This handout follows a small designed protein, the binder, against one target: an acyl dehydratase from Acetobacteraceae (the sequence may be a single domain of it).

Target sequence: MMRDDALPEVSLLVDRAAILAYAAITDDFNPLHVDEAFAAGTPYGRPIAHGMLSLNLVWQSLRRAFGDAVPIALEVRFVRPVLQDTRVTAGGRRRAGDDGYEVWVRDAEGQDVIRGLAWPGVGGGRDA
Starting binder sequence: QDFDARDRRGAALRLRVRIELDLDPEEAIEYARRVERNWRRTYRAKDLEAPSFDSRISAERRERDGREVTVVTLEMTFFKPR

Here is the predicted structure of the unmutated complex.
Amino acid sequence: MMRDDALPEVSLLVDRAAILAYAAITDDFNPLHVDEAFAAGTPYGRPIAHGMLSLNLVWQSLRRAFGDAVPIALEVRFVRPVLQDTRVTAGGRRRAGDDGYEVWVRDAEGQDVIRGLAWPGVGGGRDA
Amino acid sequence: QDFDARDRRGAALRLRVRIELDLDPEEAIEYARRVERNWRRTYRAKDLEAPSFDSRISAERRERDGREVTVVTLEMTFFKPR
């Protein structure tokens, strides 16, 4: 069996085209995400990605690991924004002591953007 | 209970998102509705059938480092199609 402790990694360069494509999918054109002049006046200095763009990468990692038929419970926190032109990578690993997985999205410097927990196969389980 | 096994069809995905916001509770709830809409549209854009789902949004005030913040929790449960 090829099962190991690590989830498949999913990476994305979050460039302007990626942000604009996600804005179109979600109909969320908040200027913080799409307006470079507006973003220049914020503490970030550049547009930031929608938080859910990063969460989608976690979902892709989980689907690659477990397929579409396995139900998953997922709990996440957004801990850091993603600046435009940042590469981020979703991943995860099995937790010691239960059937759950630690999941994350990290930037190129290894800093967490998302922290979370996932429980594949849980239709009515408990919180961690 | 955060995960309830009483669902007759079984959950395909149960998502809980917690966000701390420097907003009043009404504004935080509206922000969470935007997050919900974004996730629903993202889920559909994967060319998946739109399963039925339930959602709940709650906001609570917490004291953090001498300041009040609002913690909004969005829970979405997606069920398999019938």

Nobody has made or tested any binder shown here: the structures are computed, and so are the effects on binding.

If R18L + N38L were adopted in the starting design, our first current lead, would it be worth keeping for binding purposes? No, binding is predicted to decline, and the lead stays as it is. In the lead, R18 on the binder's first strand forms a salt bridge with target E75, and its backbone hydrogen-bonds with V76. N38, on the second helix, sits against T26 and D28 and hydrogen-bonds to D28. The model can't place this mutant reliably, so there are no new contacts to read. A likely reason is that leucine can offer neither charge to E75 nor a hydrogen bond to D28.

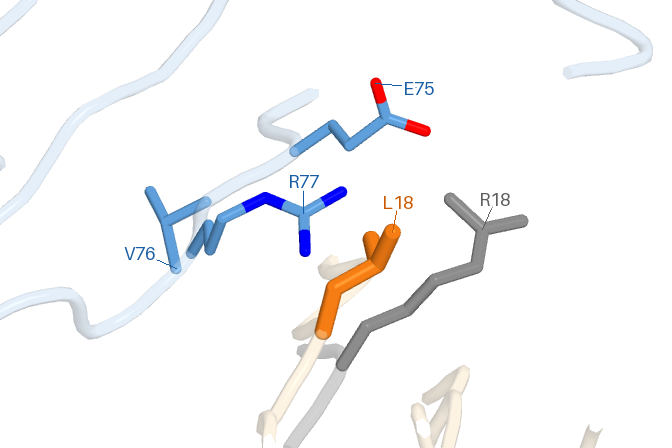
R18L on the binder, with the old side chain in gray, the new one in orange, and target residues E75, V76 and R77 in blue. The close-ups each come from a single predicted structure, whose polar contacts are dashed; only those that persist from model to model count as bonds in the text.

Does the binder bind the target better with R14K + R34E? No, worse, according to the prediction, so neither mutation is kept. R14 is a strand residue whose backbone pairs with I72 and L74 while its side chain lies against A73. R34, on the second helix, makes a salt bridge with D28. The mutant's own placement is too uncertain to interpret. R14K keeps its positive charge, but R34E puts a negative charge where the lead has a positive one facing D28, and repulsion there probably contributes.

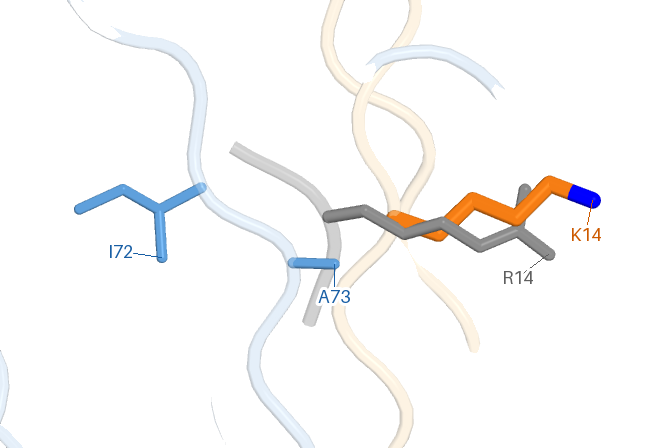
R14K, with the mutant laid onto the earlier design's pose, near target residues I72 and A73.

Would R41Q + Y43G hurt how this binder sticks to the target? Yes, it's predicted to hurt, and the current lead stands. Both residues are on the second helix. In the lead, the R41 side chain hydrogen-bonds to the backbone of T26 and forms a salt bridge with D27, while Y43 rests against W59. No dependable pose comes back for the mutant. Still, glutamine is uncharged and glycine has no side chain to lay on W59, so losing both interactions is a reasonable suspect. The pair can't tell us which loss matters more.

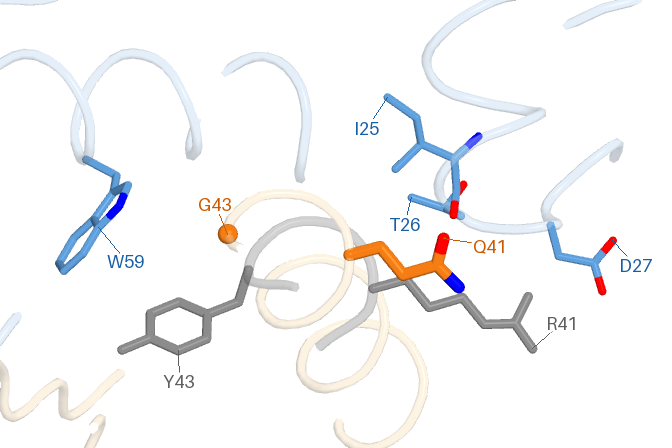
R41Q and Y43G, shown with target residues I25, T26, D27 and W59.

Does the I19E + R41N variant represent an improvement in binding to the target? No, the model expects a regression, and both mutations are dropped. I19 sits on the first strand, against the aromatic ring of F78. R41 is the arginine that reaches T26 and D27. Again the mutant's position isn't resolved well enough to list its contacts. The chemistry suggests trouble at both sites: glutamate brings charge to a greasy contact, and asparagine lacks the charge that pairs with D27.

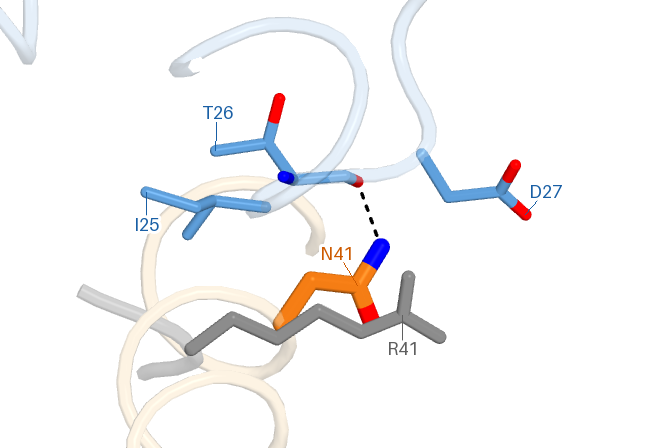
R41N beside target residues I25, T26 and D27.

Does A5L + L13Y cost us anything in binding to the target? Yes, some binding is lost in the prediction, and the lead is unchanged. A5, on the first helix, has no lasting contact with the target. L13, on the first strand, lies against W59. Tyrosine is also able to sit against a tryptophan, so this result isn't obvious from residue type alone. Tyrosine is bulkier and more polar than leucine, which may suit the spot less well, but with no trustworthy pose for the mutant, the contacts don't settle it.

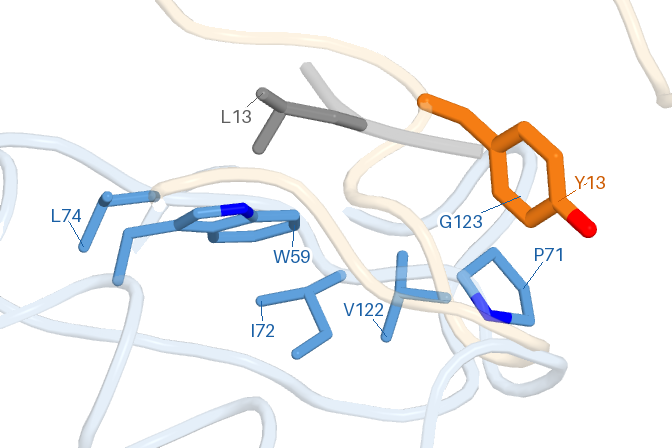
L13Y, with the mutant laid onto the earlier design's pose, among target residues W59, P71, I72, L74, V122 and G123.

If F3T + R41S were adopted, would it be worth keeping for binding purposes? No, binding is expected to decline, so the current lead carries on. F3, on the first helix, only grazes R126 and D127. R41 has far more to lose: its hydrogen bond to the T26 backbone and its salt bridge with D27. The mutant's pose is unclear. Serine is short and uncharged, so it can't replace that salt bridge, and this probably matters, though F3T may add to the loss.

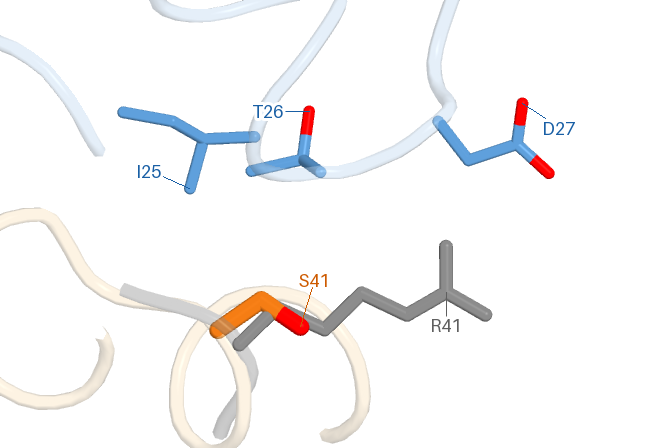
R41S, with the mutant laid onto the earlier design's pose, near target residues I25, T26 and D27.

Does the binder bind the target better with I19V + N38Q? No, worse, by the model's estimate, and neither mutation is carried forward. These look like gentle swaps. Valine is still greasy, as I19 is against F78, and glutamine keeps the amide group that N38 uses near D28. But valine is smaller than isoleucine and glutamine is longer than asparagine, so size may count at one or both positions. The mutant can't be placed with confidence, so that remains a guess.

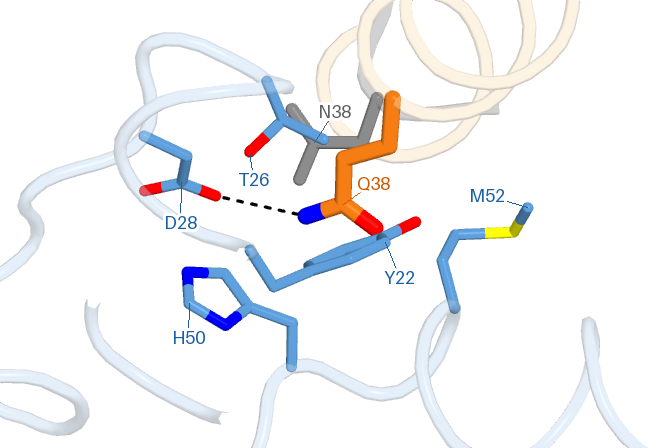
N38Q, shown with target residues Y22, T26, D28, H50 and M52.

Would V17H + W39Y hurt how this binder sticks to the target? Yes, it's predicted to hurt badly, and the lead stays put. V17, on the strand, nestles against V76 and F78. W39, on the second helix, covers M52 and L55. Both are greasy contacts with greasy partners. Histidine is more polar than valine, and tyrosine is smaller and more polar than tryptophan, so both patches probably weaken. The mutant's contacts can't be read, and the drop can't be divided between the two mutations.

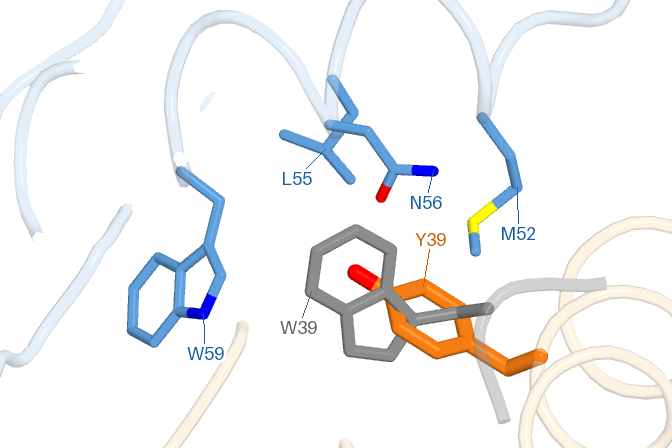
W39Y beside target residues M52, L55, N56 and W59.

Does the L13K + R34S variant represent an improvement in binding to the target? No, a large regression is predicted, and the current lead remains. L13 is the strand leucine against W59, and R34 is the helix arginine paired with D28. Lysine puts a charge in a greasy contact, while serine removes a charge from a salt bridge. Each swap looks like a mismatch, which fits the result, although the model gives no reliable pose to confirm it.

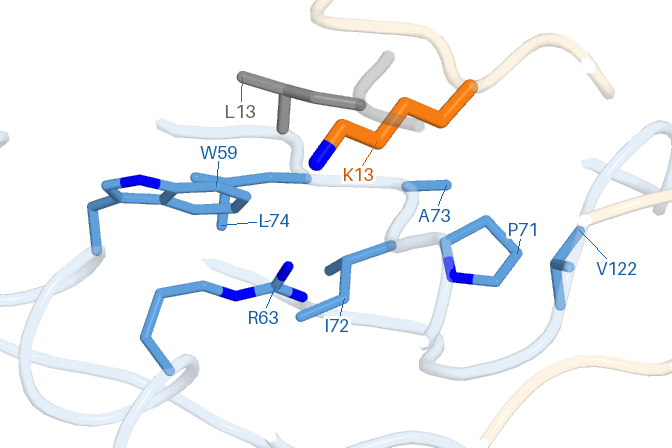
L13K, with the mutant laid onto the earlier design's pose, near target residues W59, R63, P71, I72, A73, L74 and V122.

Does D4F + K80R cost us anything in binding to the target? No, it is predicted to gain a great deal, and this mutant becomes the current lead, with F4 and R80 carried forward. D4, on the first helix, has no lasting contact; F4 just grazes E75. In the loop, residue 80 brushes A69 both before and after. The whole binder shifts, and new contacts appear elsewhere: R6 against V122, W39 against N56, and an R18 backbone hydrogen bond with F78. Swapping an acidic residue for a greasy one near E75 may remove some repulsion, but the direct contacts are too slight to explain the gain.

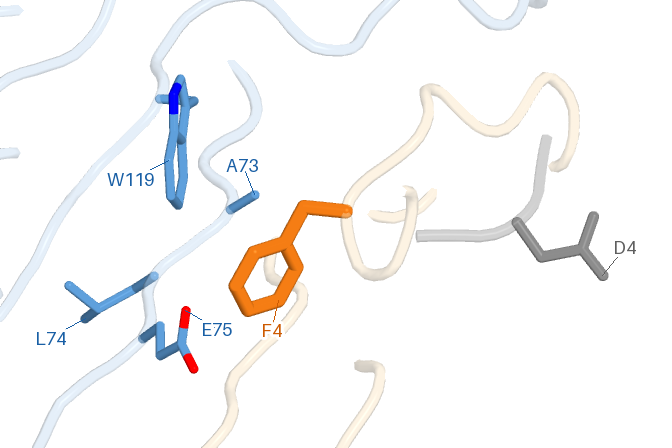
D4F, with the old binder laid onto the new pose, near target residues A73, L74, E75 and W119.

If R37Q + R41E were adopted, would it be worth keeping for binding purposes? No, binding is predicted to decline sharply, and the new lead holds. Both arginines are on the second helix. The R37 side chain hydrogen-bonds to the backbone of D27, and R41 reaches the T26 backbone and pairs with D27's charge. R41E sets a negative charge near that same aspartate, so repulsion is the likeliest problem. The mutant's pose is too doubtful to show what R37Q contributes.

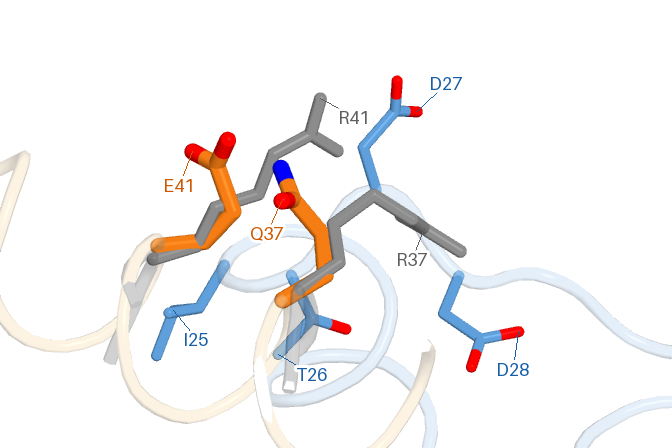
R41E and R37Q, with the mutant laid onto the earlier design's pose, near target residues I25, T26, D27 and D28.

Does the binder bind the target better with A5Y + A12W? No, much worse, the model predicts, so both alanines stay. This time the contacts are visible. Y5 gains W59, Q60 and R63, W12 leans on G124, and E20 forms a salt bridge with R77. In exchange, the binder shifts and A12 loses its backbone hydrogen bond with I72. R6 leaves V122, T42 leaves N56 and Y43 leaves W59. Two bulky aromatics in place of small alanines probably force that move, and the new contacts don't appear to pay for it.

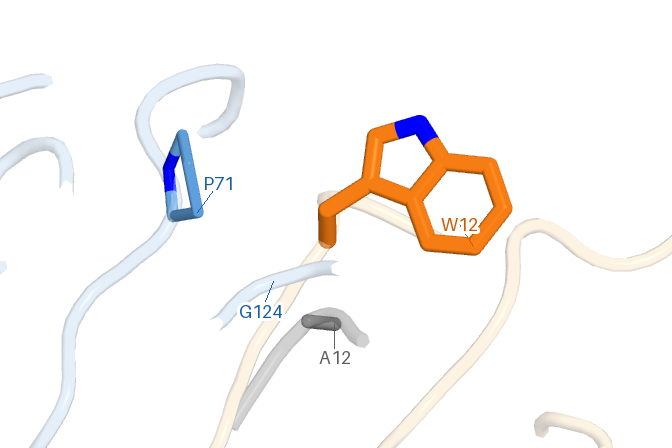
A12W near target residues P71 and G124.

Would R16Q + R80K hurt how this binder sticks to the target? Yes, heavily, by the prediction, and the current lead is kept. On the strand, R16's backbone pairs with L74 and V76, while its side chain forms a salt bridge with E75. R80 merely brushes A69, and R80K restores the starting residue there. Glutamine can't supply the charge that E75 meets in the lead, which is a plausible cause. With no settled pose, the share due to R80K is unknown.

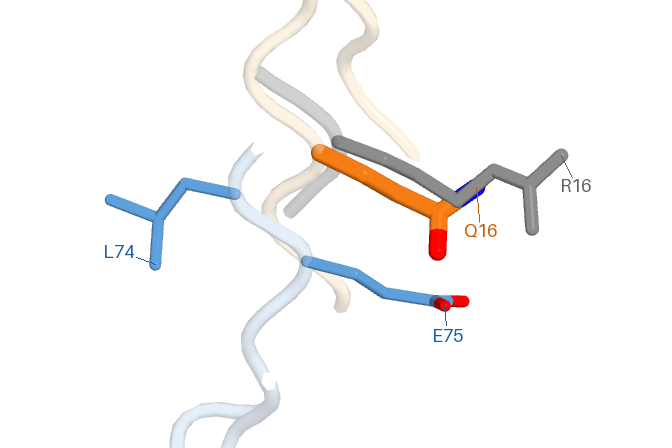
R16Q, with the mutant laid onto the earlier design's pose, near target residues L74 and E75.

Does the F4K + R37H variant represent an improvement in binding to the target? No, it is a large regression in the prediction, and F4 and R37 stay. K4 has no lasting contact, even though E75, which F4 grazes, carries the opposite charge. H37 now hydrogen-bonds to the backbone of T26 instead of D27. As the binder shifts, E20 gains a salt bridge with R77, but W39 and T42 both leave N56, and R80 ends up near R63. Those last two are both positive, so repulsion may add to the loss.

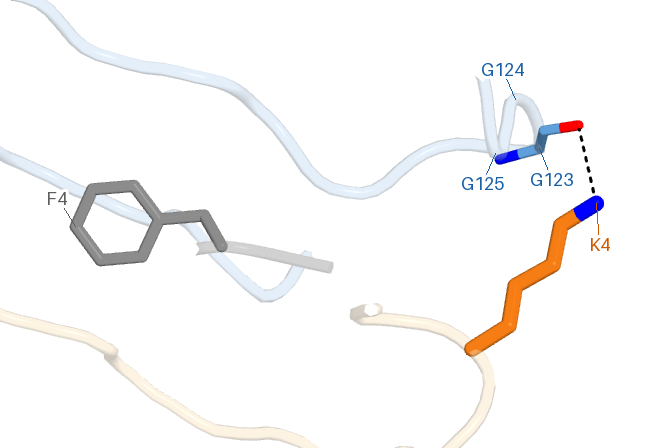
F4K, with the old binder laid onto the new pose, near target residues G123, G124 and G125.

Does R6K + R34F cost us anything in binding to the target? Yes, a lot of binding is lost in the prediction, and the lead doesn't change. R6, on the first helix, rests against V122, and lysine at least keeps its positive charge. R34 sits against D28, where phenylalanine has no charge to offer an acidic partner. That mismatch is the simpler explanation, but the mutant's placement is unreliable and R6K can't be ruled out.

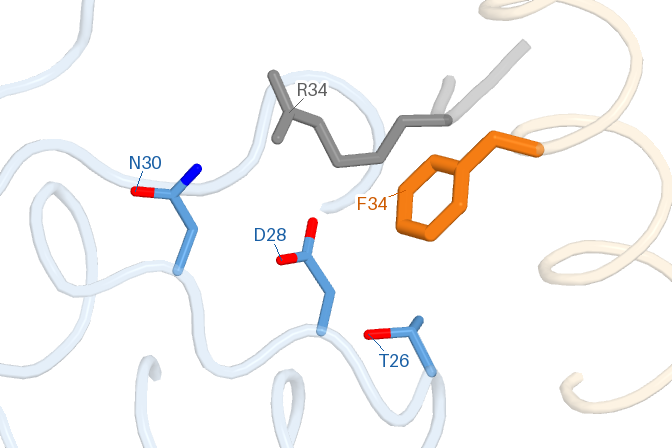
R34F beside target residues T26, D28 and N30.

If R18E + V35L were adopted, would it be worth keeping for binding purposes? Yes, binding is predicted to improve, and the mutant becomes the current lead, adding E18 and L35 to F4 and R80. E18 gives up the salt bridge with E75 but keeps its backbone hydrogen bonds with V76 and F78. L35, on the second helix, still covers M52 and now reaches F78 too. R6 lets go of V122 as the binder shifts. Leucine's larger greasy surface may help, but the contacts don't explain why losing the salt bridge is tolerated, and the pair doesn't show which mutation deserves credit.

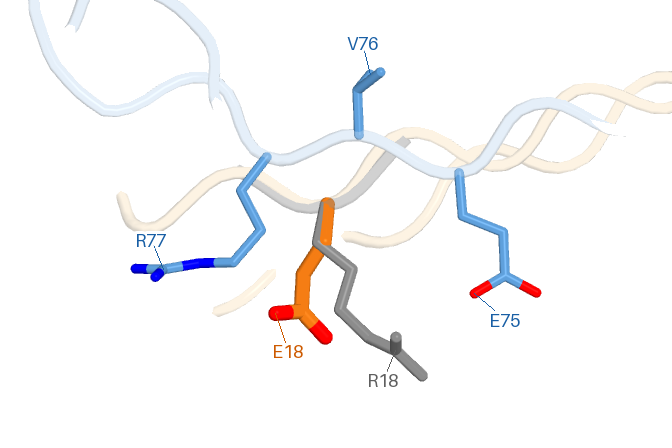
R18E near target residues E75, V76 and R77.

Does the binder bind the target better with L15F + E18D? No, far worse, according to the model, so L15 and E18 remain. F15 keeps L55 and L74 and adds M52, which sounds like a bonus. However, D18 keeps only its backbone hydrogen bond with V76, losing the one with F78, and R14 loses A73. The larger ring at position 15 may disturb the strand, though the shorter acid at 18 could be involved as well.

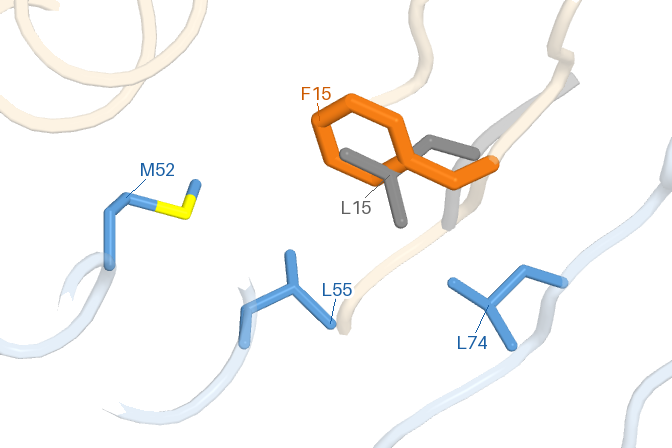
L15F among target residues M52, L55 and L74.

Would D7N + N38M hurt how this binder sticks to the target? Yes, severely, by the prediction, and the current lead stays. Residue 7, on the first helix, has no lasting contact before or after. M38 gains Y22 and H50 and keeps T26 and M52, but loses D28 and the hydrogen bond to it. The binder also shifts, taking R34 off D28 and L35 off F78. Methionine can't offer D28 the polar partner that asparagine does, which is probably part of the cost.

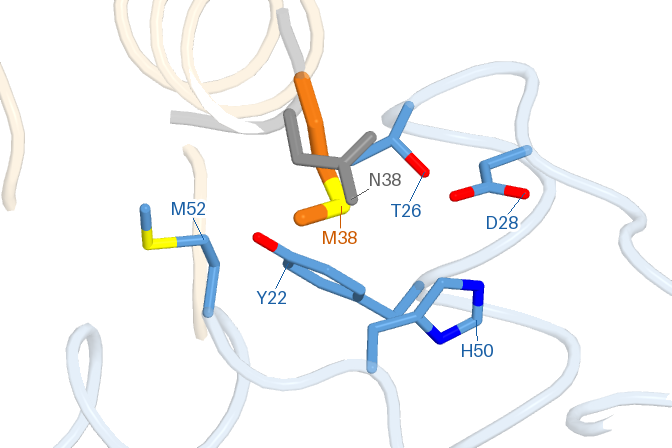
N38M among target residues Y22, T26, D28, H50 and M52.

Does the D24S + R80G variant represent an improvement in binding to the target? No, a regression is predicted, and both mutations are discarded. D24, in a loop, has no lasting contact, and neither does S24. In the current lead, the R80 side chain hydrogen-bonds to the backbone of A69. Glycine has no side chain to do that, so the bond disappears, and T42 also loses N56 as the binder shifts. The missing hydrogen bond is a sensible partial explanation.

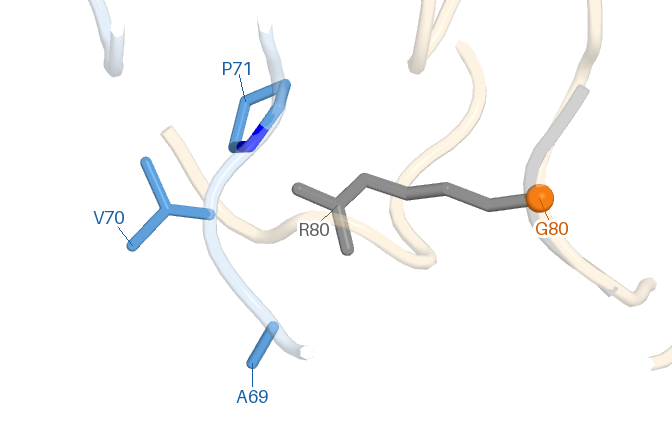
R80G near target residues A69, V70 and P71.

The best design overall is therefore the lead with D4F, K80R, R18E and V35L, predicted to bind far better than the starting design.

Final binder sequence: QDFFARDRRGAALRLRVEIELDLDPEEAIEYARRLERNWRRTYRAKDLEAPSFDSRISAERRERDGREVTVVTLEMTFFRPR

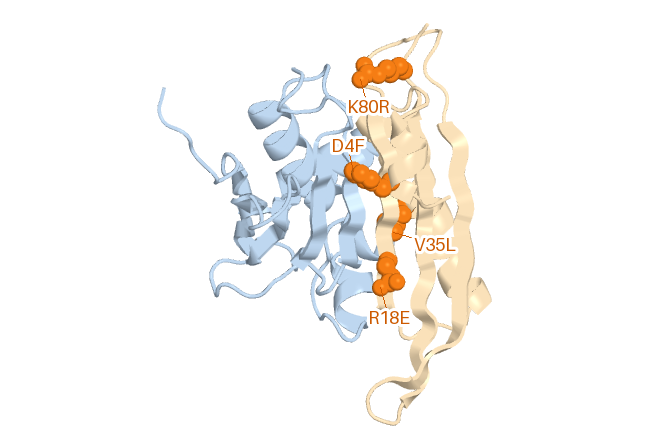
The whole final complex, with the target in pale blue, the binder in pale orange, and the side chains that differ from the start as orange spheres.

So what does this target seem to want from a binder? Every mutant here carries two mutations, so these lessons are leanings in the predictions, not proofs.

The predictions favor positive charge facing the target's acidic loop. R41 meets D27, and Q, N, S and E all come out worse there; R34 meets D28, and E, S and F do too. N38 also serves D28, and L, Q and M all fare worse, so a polar group of the right size seems to suit it.

They favor a strand that pairs along I72 to F78, with greasy side chains at L13, L15, V17 and I19. Avoid charge at 13 and 19, and don't assume extra bulk helps at 13 or 15. R16 looks worth keeping opposite E75, while position 18 accepts glutamate in the best design.

On the second helix, they favor large greasy or aromatic residues: L35 over M52 and F78, W39 over M52 and L55, and Y43 against W59. On the first helix, F4 does better than aspartate or lysine in the pairs tried. In the loop, R80 can hold the A69 backbone, which glycine cannot.

Finally, be wary of counting new contacts alone: several mutants gain some and are still predicted to bind worse.